Recognition of a sheet surface on TrkA by a nanobody

An exposed β-sheet poses a mixed chemical problem. A partner must cover its nonpolar side chains while accommodating the polar groups among them, which give up water when buried. The target here, the Trk system potassium uptake protein TrkA from Staphylococcus, presents such a site: strands bearing isoleucine, leucine and phenylalanine alongside asparagine, histidine and charged residues.

Target sequence, possibly a single domain: MHPERDMGRRIAHNVASASVLDYLELADEHSIVELKATEKMAGQSIIDLDIRAQYGINIIAIKRGKEFIISPNPNINLEIGDILIMIGHDNDLNRFEKNIATR

Starting nanobody (VHH): QVQLVESGGGPVEAGGSLRLSCAASGRTSNILIFAWFRQAPGKEREFLSVLLWPNNFTSIADSVKGRFTMSRDPAKITVYLQMNGLKPEDTAVYYCAALDLSRLRGLRSLRDFDDWGQGTQVTVSS

This is the structural model for those sequences.
């Protein structure tokens, strides 16, 4: 397996999205996703985005530069360049991504 | 190293309930994710549920949603799988797995769970 398999998975789940950088299927219905923080998200906190309550997904970590902020405080403000590592049901992750996609 | 020991399996009649436990020991301070899987004879391993340890976030596979619930006891570093309305097709070996925070270096480090229990047999009679 190798780059072709990883690219195929990205294409199959989120081919139209510029925000999704990578994902890992835990099962057919559940994934871990790396998602680039969009301009809409920058300056907002996890609480402001209401991610857990509205979408049923959760943030494992924020990659900021070279560092990981594990189980981030919900009051942390997202910044441009942040990479969100999120876990949840595929439908919920897709719905979240579509709502925060940059147009 | 983390050692995982599943318990609570056994024979049960259709329509019955079981509660599986997975107790973690060893270097447990860095556990990030617990998960339940099952494997029936001759079949591929099937994902059932996942729990994010720091904040108790859980998610359940569609195939068992409404019947199975995952939970934890933080005082004992133990997770549970409550199984209700059991059917003969739920017969399988049930496995607990854990993923360690210290291995998080990007998405690739989350590809496989680090530690697995030996499994506990659930047998549902009709």
């Amino acid at each position: 397996m190798h780059p072709e398999r990883d690219m195929g998975r990205r294409i199959a789940h989120n081919v139209a999205s510029a925000s999704v950088l990578d994902y890992l299927e835990l099962a057919d219905e559940h994934s871990i996703v790396e998602l680039k923080a969009t301009e809409k998200m920058a300056g907002q906190s996890i609480i402001d985005l209401d991610i857990r309550a509205q979408y049923g997904i959760n943030i494992i970590a924020i990659k900021r530069g070279k560092e990981f902020i594990i189980s981030p405080n919900p009051n942390i403000n997202l910044e441009i360049g942040d990479i969100l590592i999120m876990i949840g049901h595929d439908n919920d992750l897709n719905r979240f991504e579509k709502n925060i996609a940059t147009r | 190293q983390v050692q995982l020991v599943e318990s609570g399996g056994g024979p049960v009649e259709a329509g019955g309930s079981l509660r599986l436990s997975c107790a973690a020991s060893g270097r447990t301070s860095n556990i990030l994710i617990f998960a339940w899987f099952r494997q029936a004879p001759g079949k591929e391993r099937e994902f059932l549920s996942v729990l994010l340890w720091p904040n108790n976030f859980t998610s359940i596979a569609d195939s068992v949603k409404g019947r199975f619930t995952m939970s934890r006891d933080p005082a004992k570093i133990t997770v549970y799988l409550q199984m209700n309305g059991l059917k003969p097709e739920d017969t399988a070996v049930y496995y607990c797995a854990a993923l360690d925070l210290s291995r998080l270096r990007g998405l690739r480090s989350l590809r496989d769970f680090d530690d697995w229990g030996q499994g506990t047999q659930v047998t549902v009679s009709s």

All structures are computer models, and every effect on binding is predicted from them rather than measured. Each mutant is made from, and compared with, the incumbent, the best design so far. Substitutions are always in the binder, and residues belong to the binder unless assigned to the target.

Mutant 1. Against the starting design, p.Val50Pro/p.Asn56Thr/p.Leu104Ile is predicted to bind worse. Originally Val50 rests on target Ile87 and Leu104 on target Phe68, while Asn56 has no steady partner. The mutant cannot be placed reliably. Proline may disturb the strand leading into the CDR2 loop, but its effect is not isolated.

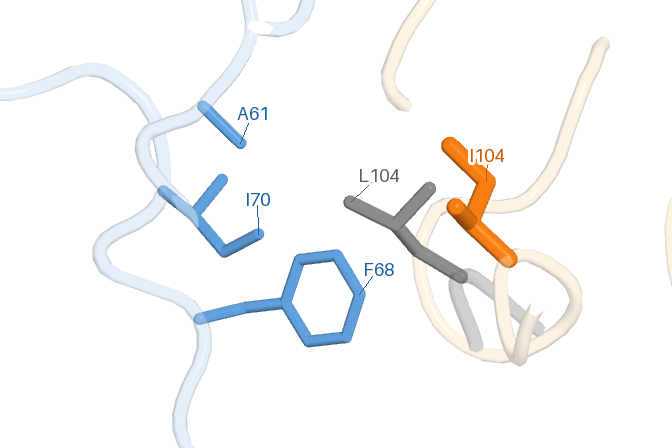
The p.Leu104Ile substitution is overlaid on the earlier pose near target Ala61, Phe68 and Ile70, with the old side chain gray, the new one orange and target residues blue. These views use one predicted model apiece and draw its polar contacts as dashes; a bond that most other predictions lack is treated as absent in the text.

Mutant 2. Predicted binding with p.Leu52Asp/p.Gly106Gln improves greatly, and this mutant becomes the incumbent. Leu52 simply lies against target Asn58 and Ile60, whereas Asp52 hydrogen-bonds to the asparagine and still touches the isoleucine. Position 106 makes no steady contact in either form, so pairing a carboxylate with the target's amide is the likelier explanation.

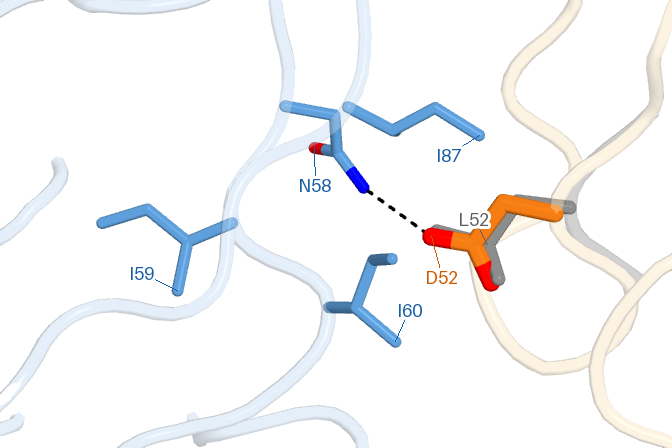
The p.Leu52Asp substitution, with target Asn58, Ile59, Ile60 and Ile87.

Mutant 3. The modelled interaction between the target and the p.Leu99Ser/p.Leu107Tyr mutant suffers severely. In the incumbent, Leu107 of CDR3 spans target Asp22, Tyr23, Ile32, Val33 and Glu34, and Leu99 grazes that same isoleucine. No dependable pose remains, perhaps because tyrosine fits poorly and serine removes nonpolar support.

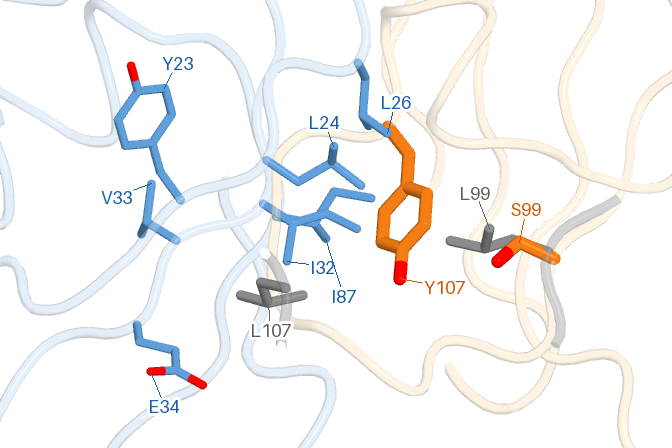
The p.Leu99Ser/p.Leu107Tyr pair overlaid on the earlier pose, near target Tyr23, Leu24, Ile32 and Glu34.

Mutant 4. Here p.Ile33Leu/p.Leu107Val lowers predicted binding. Leu33 keeps contact with target Ile32 and adds target Ile60, while Leu32 moves from target Ile60 to target Ile70. Val107, however, holds none of leucine's contacts, suggesting that the shorter, β-branched side chain cannot reach the sheet.

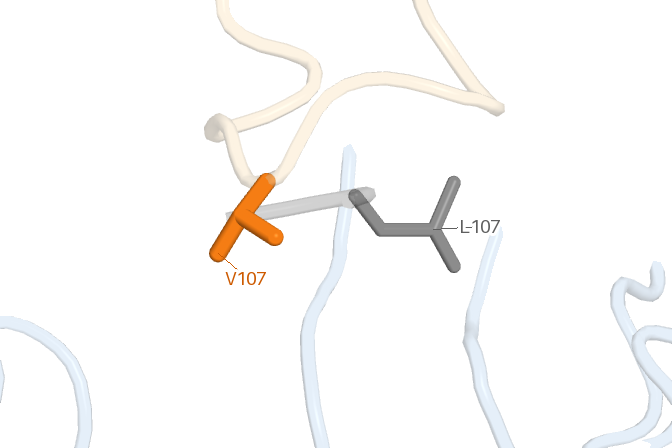
The p.Leu107Val substitution, with the earlier binder overlaid on the new pose.

Mutant 5. With p.Ile33Leu/p.Leu110Thr, the complex is predicted to stay about as strong as before, and the incumbent stands. Leu33 touches target Ile87 as well as target Ile32, while Thr110 gives up target Leu24. Unless these effects cancel, both substitutions are tolerated, which points to Val107 as the liability in mutant 4.

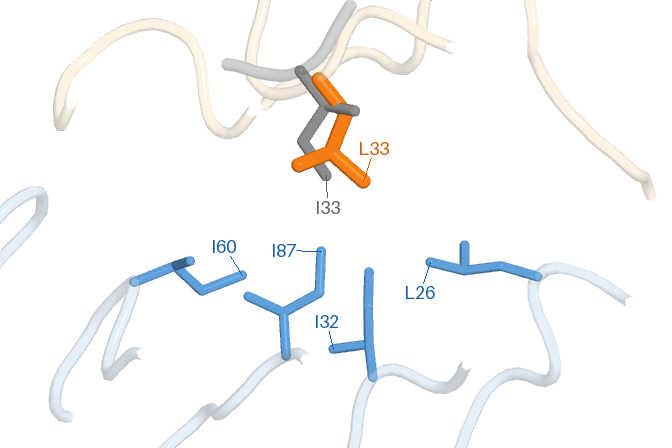
The p.Ile33Leu substitution, with target Leu26, Ile32, Ile60 and Ile87.

Mutant 6. Compared with the incumbent, p.Leu104Tyr/p.Arg105Tyr is computed to bind worse. Leu104 covers target Phe68 and Ile85, and Arg105 also leans on that phenylalanine. Tyr104 finds no steady partner, and Tyr105 only brushes the ring. Leu101 picks up target Phe68, but Leu107 loses target Ile32 and Glu34, so the adjacent tyrosines may unseat CDR3.

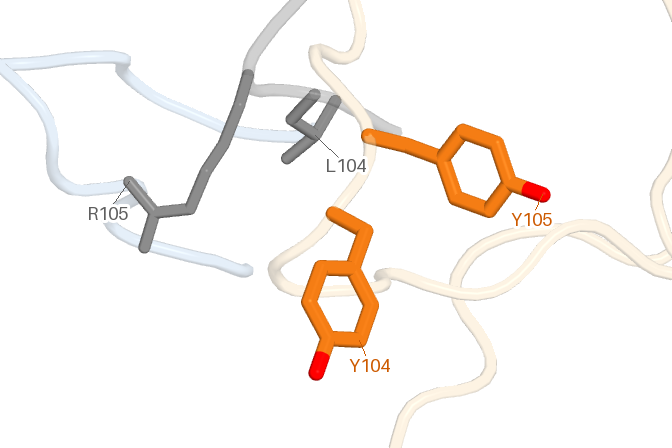
The p.Leu104Tyr/p.Arg105Tyr pair, with the earlier binder overlaid on the new pose.

Mutant 7. Predicted binding with p.Pro54Leu/p.Leu107Asn worsens. Leu54 meets target Ser71 more fully than proline does, and Ile33 gains target Ile60. Asn107, though, abandons leucine's broad footprint for a glancing contact with target Lys63. A small polar amide is probably a poor replacement for hydrocarbon here.

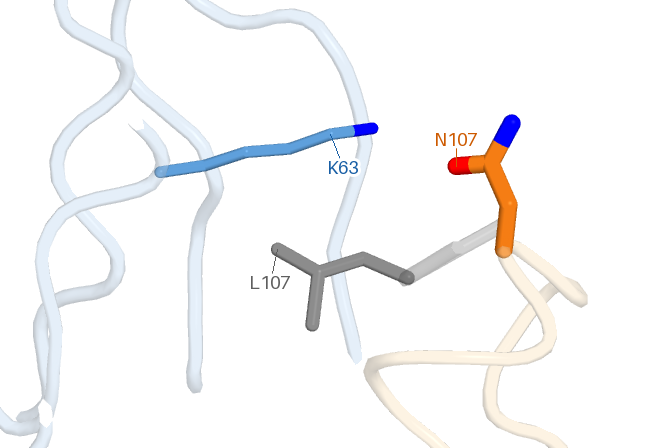
The p.Leu107Asn substitution near target Lys63, with the earlier binder overlaid on the new pose.

Mutant 8. The computed interaction between the target and the p.Phe57Ser/p.Leu99Lys mutant suffers greatly. The Phe57 ring lies across target Arg52, Gly56, Ile57, Asn58 and Ile87, an area that serine cannot cover. Lys99 would also bring charge near target Ile32. Either could explain why no reliable pose emerges.

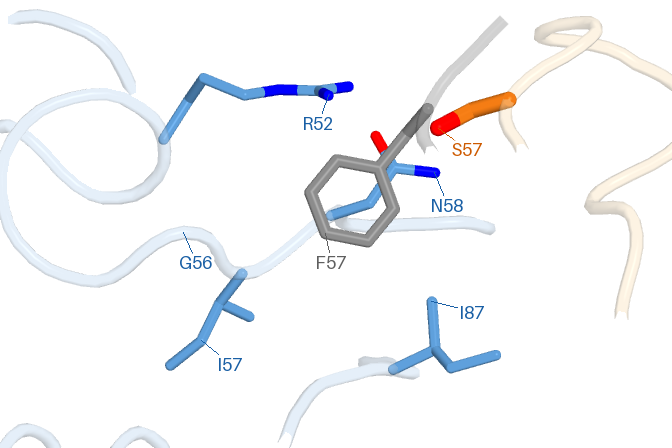
The p.Phe57Ser substitution, with target Arg52, Gly56, Ile57, Asn58 and Ile87.

Mutant 9. Here p.Ile33Leu/p.Leu107Phe lowers expected binding. Leu33 trades target Ile32 for target Ile87, and Phe107 makes no lasting contact. Since phenylalanine is amply hydrophobic, position 107 appears to depend on leucine's shape as well as its nonpolar character.

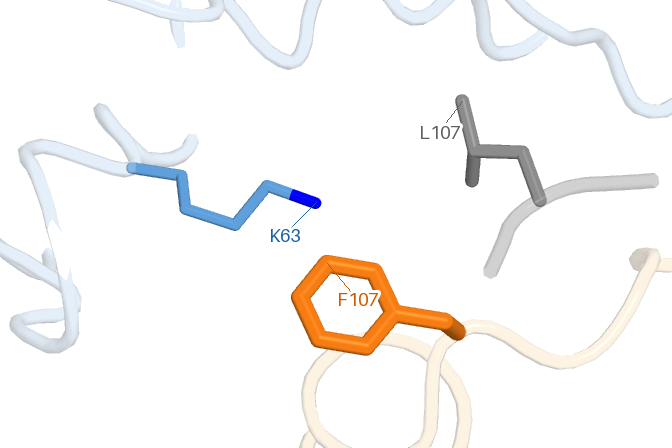
The p.Leu107Phe substitution near target Lys63, with the earlier binder overlaid on the new pose.

Mutant 10. Owing to p.Asp52Ile/p.Phe57Asp, the modelled complex weakens sharply, and its geometry becomes uncertain. An isoleucine side chain cannot reproduce the hydrogen bond from Asp52 to target Asn58, while Asp57 would put a charge where the ring covers target Ile57 and Ile87. Both mismatches plausibly contribute.

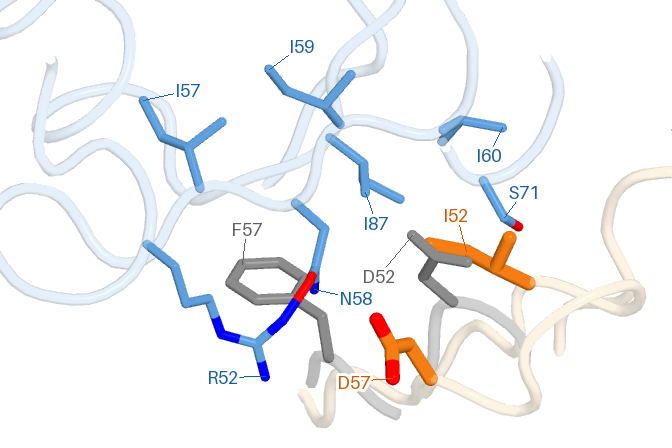
The p.Asp52Ile/p.Phe57Asp pair, with target Arg52, Ile57, Asn58, Ile60 and Ile87.

Mutant 11. Against the incumbent, p.Phe57Gly/p.Leu104Gln is predicted to bind far worse. Glycine removes the ring altogether, and glutamine offers an amide where leucine meets target Phe68 and Ile85. The mutant has no trustworthy pose, probably because CDR2 and CDR3 lose nonpolar surface together.

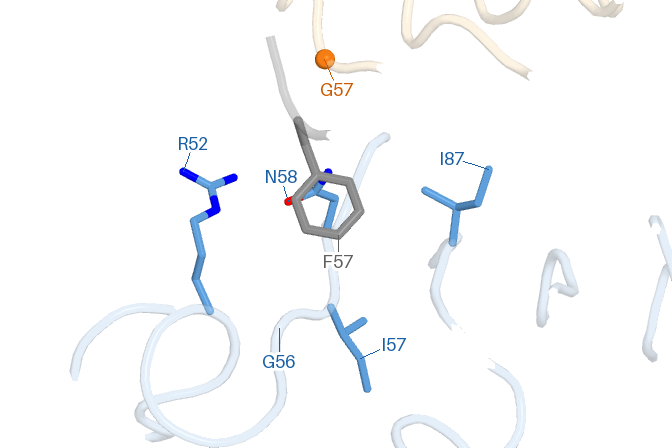
The p.Phe57Gly substitution, with target Arg52, Gly56, Ile57, Asn58 and Ile87.

Mutant 12. Computed binding with p.Asn55Asp/p.Leu101Ile/p.Leu104Tyr improves, and all three are carried forward. Asp55 keeps asparagine's hydrogen bond to target Ser71, adds one to target Asn58 and forms a salt bridge with target Arg52. Ile101 and Ser102 now meet target Phe68, which Tyr104 only skims. Arg105 leaves that ring for a backbone hydrogen bond with target Lys63. The new polar bonds may outweigh the reduced packing at 104, although no substitution is tested alone.

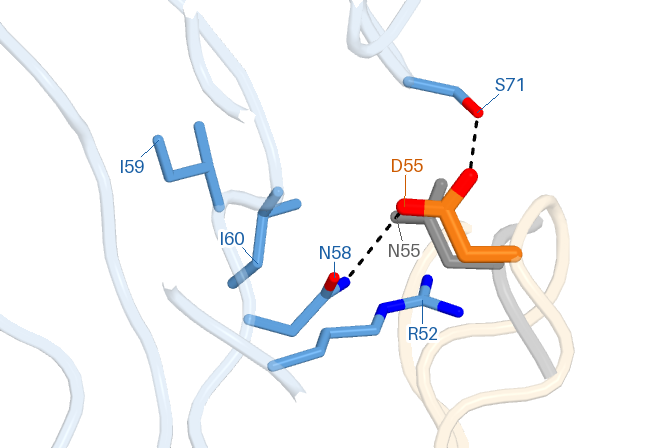
The p.Asn55Asp substitution, with target Arg52, Asn58 and Ser71.

Mutant 13. The predicted interaction between the target and the p.Asp55Asn/p.Phe57Trp mutant suffers. Asn55 hydrogen-bonds to target Ser71 and the backbone of target Ile59, but forfeits the salt bridge and the bond to target Asn58. Trp57 covers much the same patch as phenylalanine. The lost carboxylate is thus the more visible cause, though the larger ring may share responsibility.

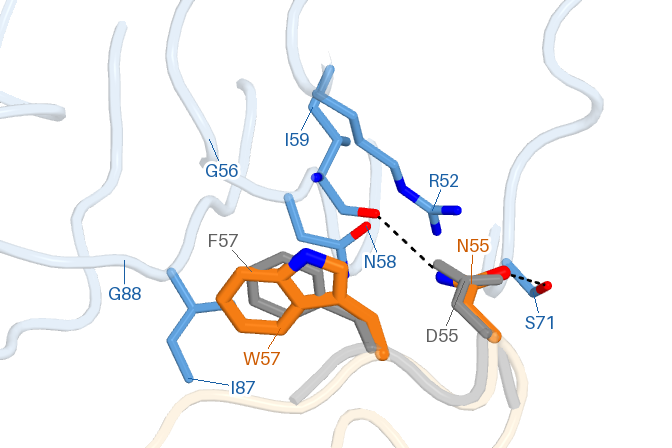
The p.Asp55Asn/p.Phe57Trp pair, with target Arg52, Asn58, Ile59, Ser71 and Ile87.

Mutant 14. Here p.Ile31Asn/p.Tyr104Trp raises predicted binding, giving a new incumbent. Where tyrosine scarcely engages, Trp104 spreads over target Leu24, Ile32, Phe68 and Ile85 and hydrogen-bonds to target Glu34. An indole, with its broad face and NH donor, seems suited to a nonpolar patch with an acidic edge. Asn31, unlike Ile31, reaches target Ile70 and may also contribute.

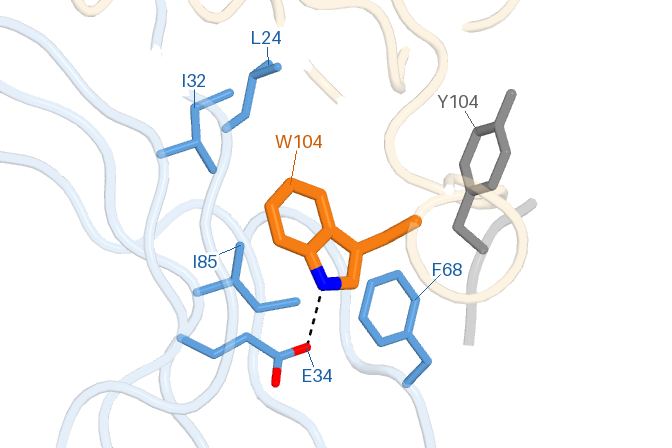
The p.Tyr104Trp substitution, with target Leu24, Ile32, Glu34, Phe68 and Ile85.

Mutant 15. Owing to p.Asp52Glu/p.Arg111Asp, the computed complex weakens greatly, leaving no credible pose. Arg111 only grazes target Leu24, whereas Asp52 bonds to target Asn58 beside target Ile60. Glutamate's extra methylene may misplace the carboxylate, but the charge reversal at 111 could also matter.

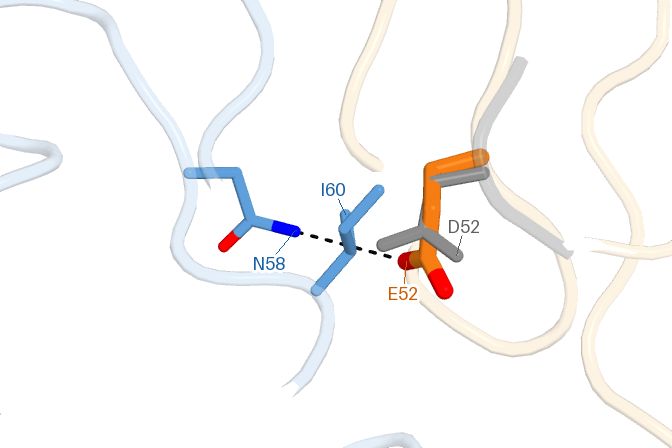
The p.Asp52Glu substitution, with target Asn58 and Ile60.

Mutant 16. Relative to the incumbent, p.Trp104Leu/p.Arg105Lys is predicted to bind better, and takes its place. Leu104 gives up the indole's hydrogen bond and settles among target Ile32, Ile60 and Ile85. Where Arg105 by now only brushes target Lys63, Lys105 makes a backbone hydrogen bond with it and rests on target Phe68. Ile33 gains target Ile60 and Leu107 regains target Ile32, suggesting that the smaller pair lets its neighbours seat more closely.

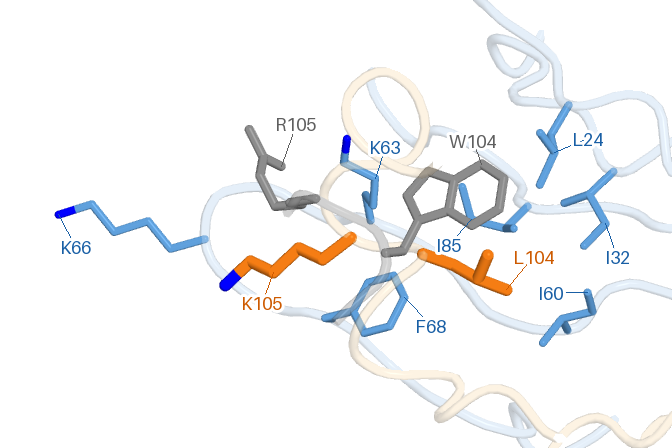
The p.Trp104Leu/p.Arg105Lys pair, with target Ile32, Ile60, Lys63, Phe68 and Ile85.

Mutant 17. Modelled binding with p.Ser59Tyr/p.Arg111Asp worsens. Tyr59 lies against target His30 and Gly88 but lacks serine's hydrogen bond to the histidine. Phe47 and Val50 lose target Leu26, and Asp62 loses its backbone hydrogen bond with target Glu29, as if the ring props this edge open. Position 111 stays marginal to the interface, although its new charge may carry a cost.

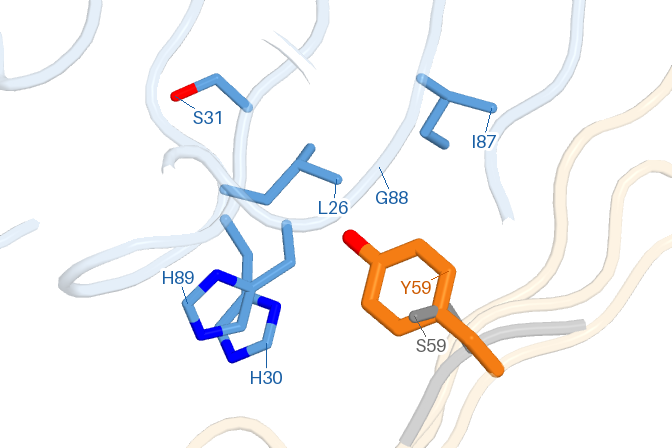
The p.Ser59Tyr substitution, with target Leu26, His30, Gly88 and His89.

Mutant 18. The expected interaction between the target and the p.Asp52Trp/p.Lys105Arg mutant suffers. Trp52 touches target Ile60 and Ile70 without bonding to target Asn58, and Arg105 keeps the backbone bond but leaves target Phe68. The pose shifts: Asp55 exchanges its hydrogen bond to target Ser71 for a salt bridge with target Arg52, and Leu104 slides from target Ile32 to target Phe68. Bulk at 52 plausibly drives this rearrangement.

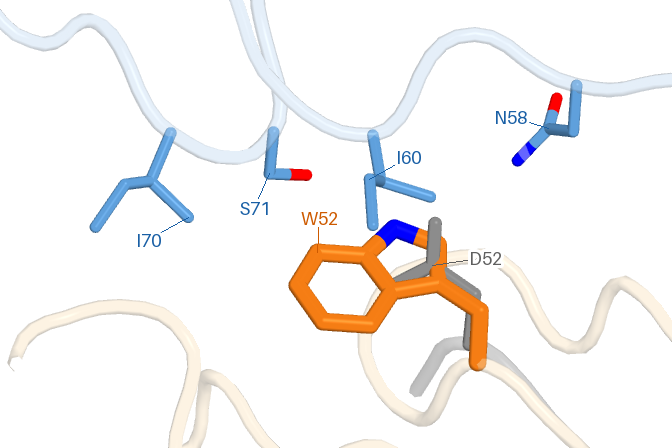
The p.Asp52Trp substitution, with target Asn58, Ile60, Ile70 and Ser71.

Mutant 19. Here p.Arg108Phe/p.Phe113Ile keeps predicted binding roughly steady, and neither substitution is retained. Phe108 replaces arginine's packing against target Asp22 with a backbone hydrogen bond, and Ile113 meets target Leu26 as phenylalanine does. Both positions keep their partners, which may explain the tolerance.

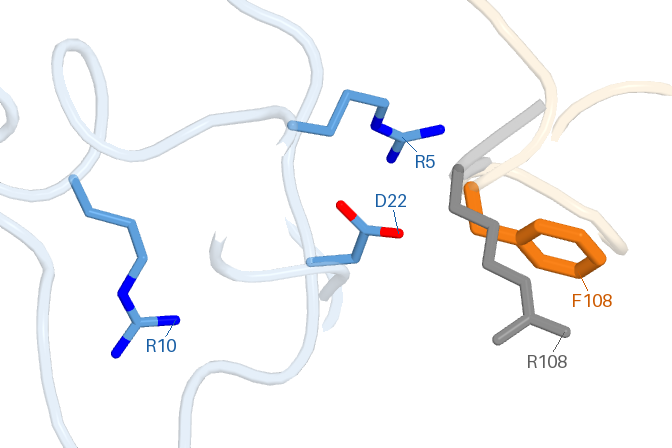
The p.Arg108Phe substitution, with target Arg5, Arg10 and Asp22.

The best design overall is mutant 16, which has a confidently modelled interface and is predicted to bind far better than the start. It carries p.Ile31Asn/p.Leu52Asp/p.Asn55Asp/p.Leu101Ile/p.Arg105Lys/p.Gly106Gln, position 104 having returned to leucine.

Final sequence: QVQLVESGGGPVEAGGSLRLSCAASGRTSNNLIFAWFRQAPGKEREFLSVLDWPDNFTSIADSVKGRFTMSRDPAKITVYLQMNGLKPEDTAVYYCAALDISRLKQLRSLRDFDDWGQGTQVTVSS

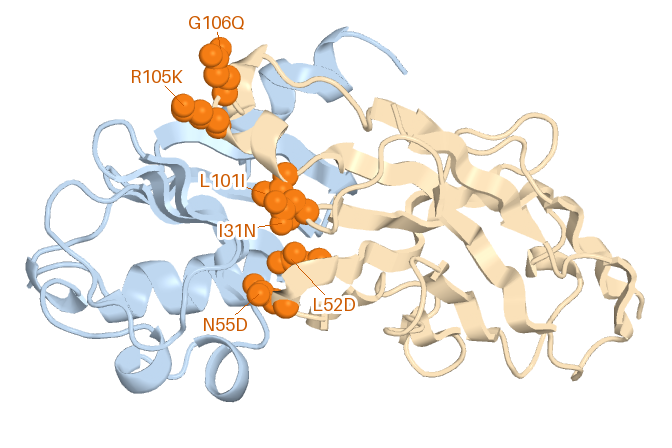
The final complex, with the target pale blue, the binder pale orange and side chains that differ from the start as orange spheres.

The predictions favor a binder that pairs short polar groups in CDR2 with well-fitted nonpolar side chains, although each positional preference is inferred from substitutions made in combination. Aspartates at 52 and 55 converge on target Asn58, and Asp55 also bonds to target Ser71. Its salt bridge with target Arg52 appears in only some models, and the final one has a backbone hydrogen bond there instead. Phe57 supplies a ring over target Ile57 and Ile87, and the small Ser59 bonds to target His30.

In CDR3, the favored side chains are aliphatic: Ile101 on target Ile60 and Ile70, Leu104 among the target's isoleucines, and Leu107 across the strands bearing target Leu24 and Ile32. Lys105 adds contact with target Phe68. Position 104 can accept an aromatic ring in some settings, and 108, 110 and 113 appear tolerant, but every mutant replacing Leu107 is predicted to bind worse. The predictions also disfavor longer or nonpolar side chains at 52, small or charged ones at 57, and bulk at 59. Proline at 50, polar residues at 99 and aspartate at 111 remain suspect on less direct evidence.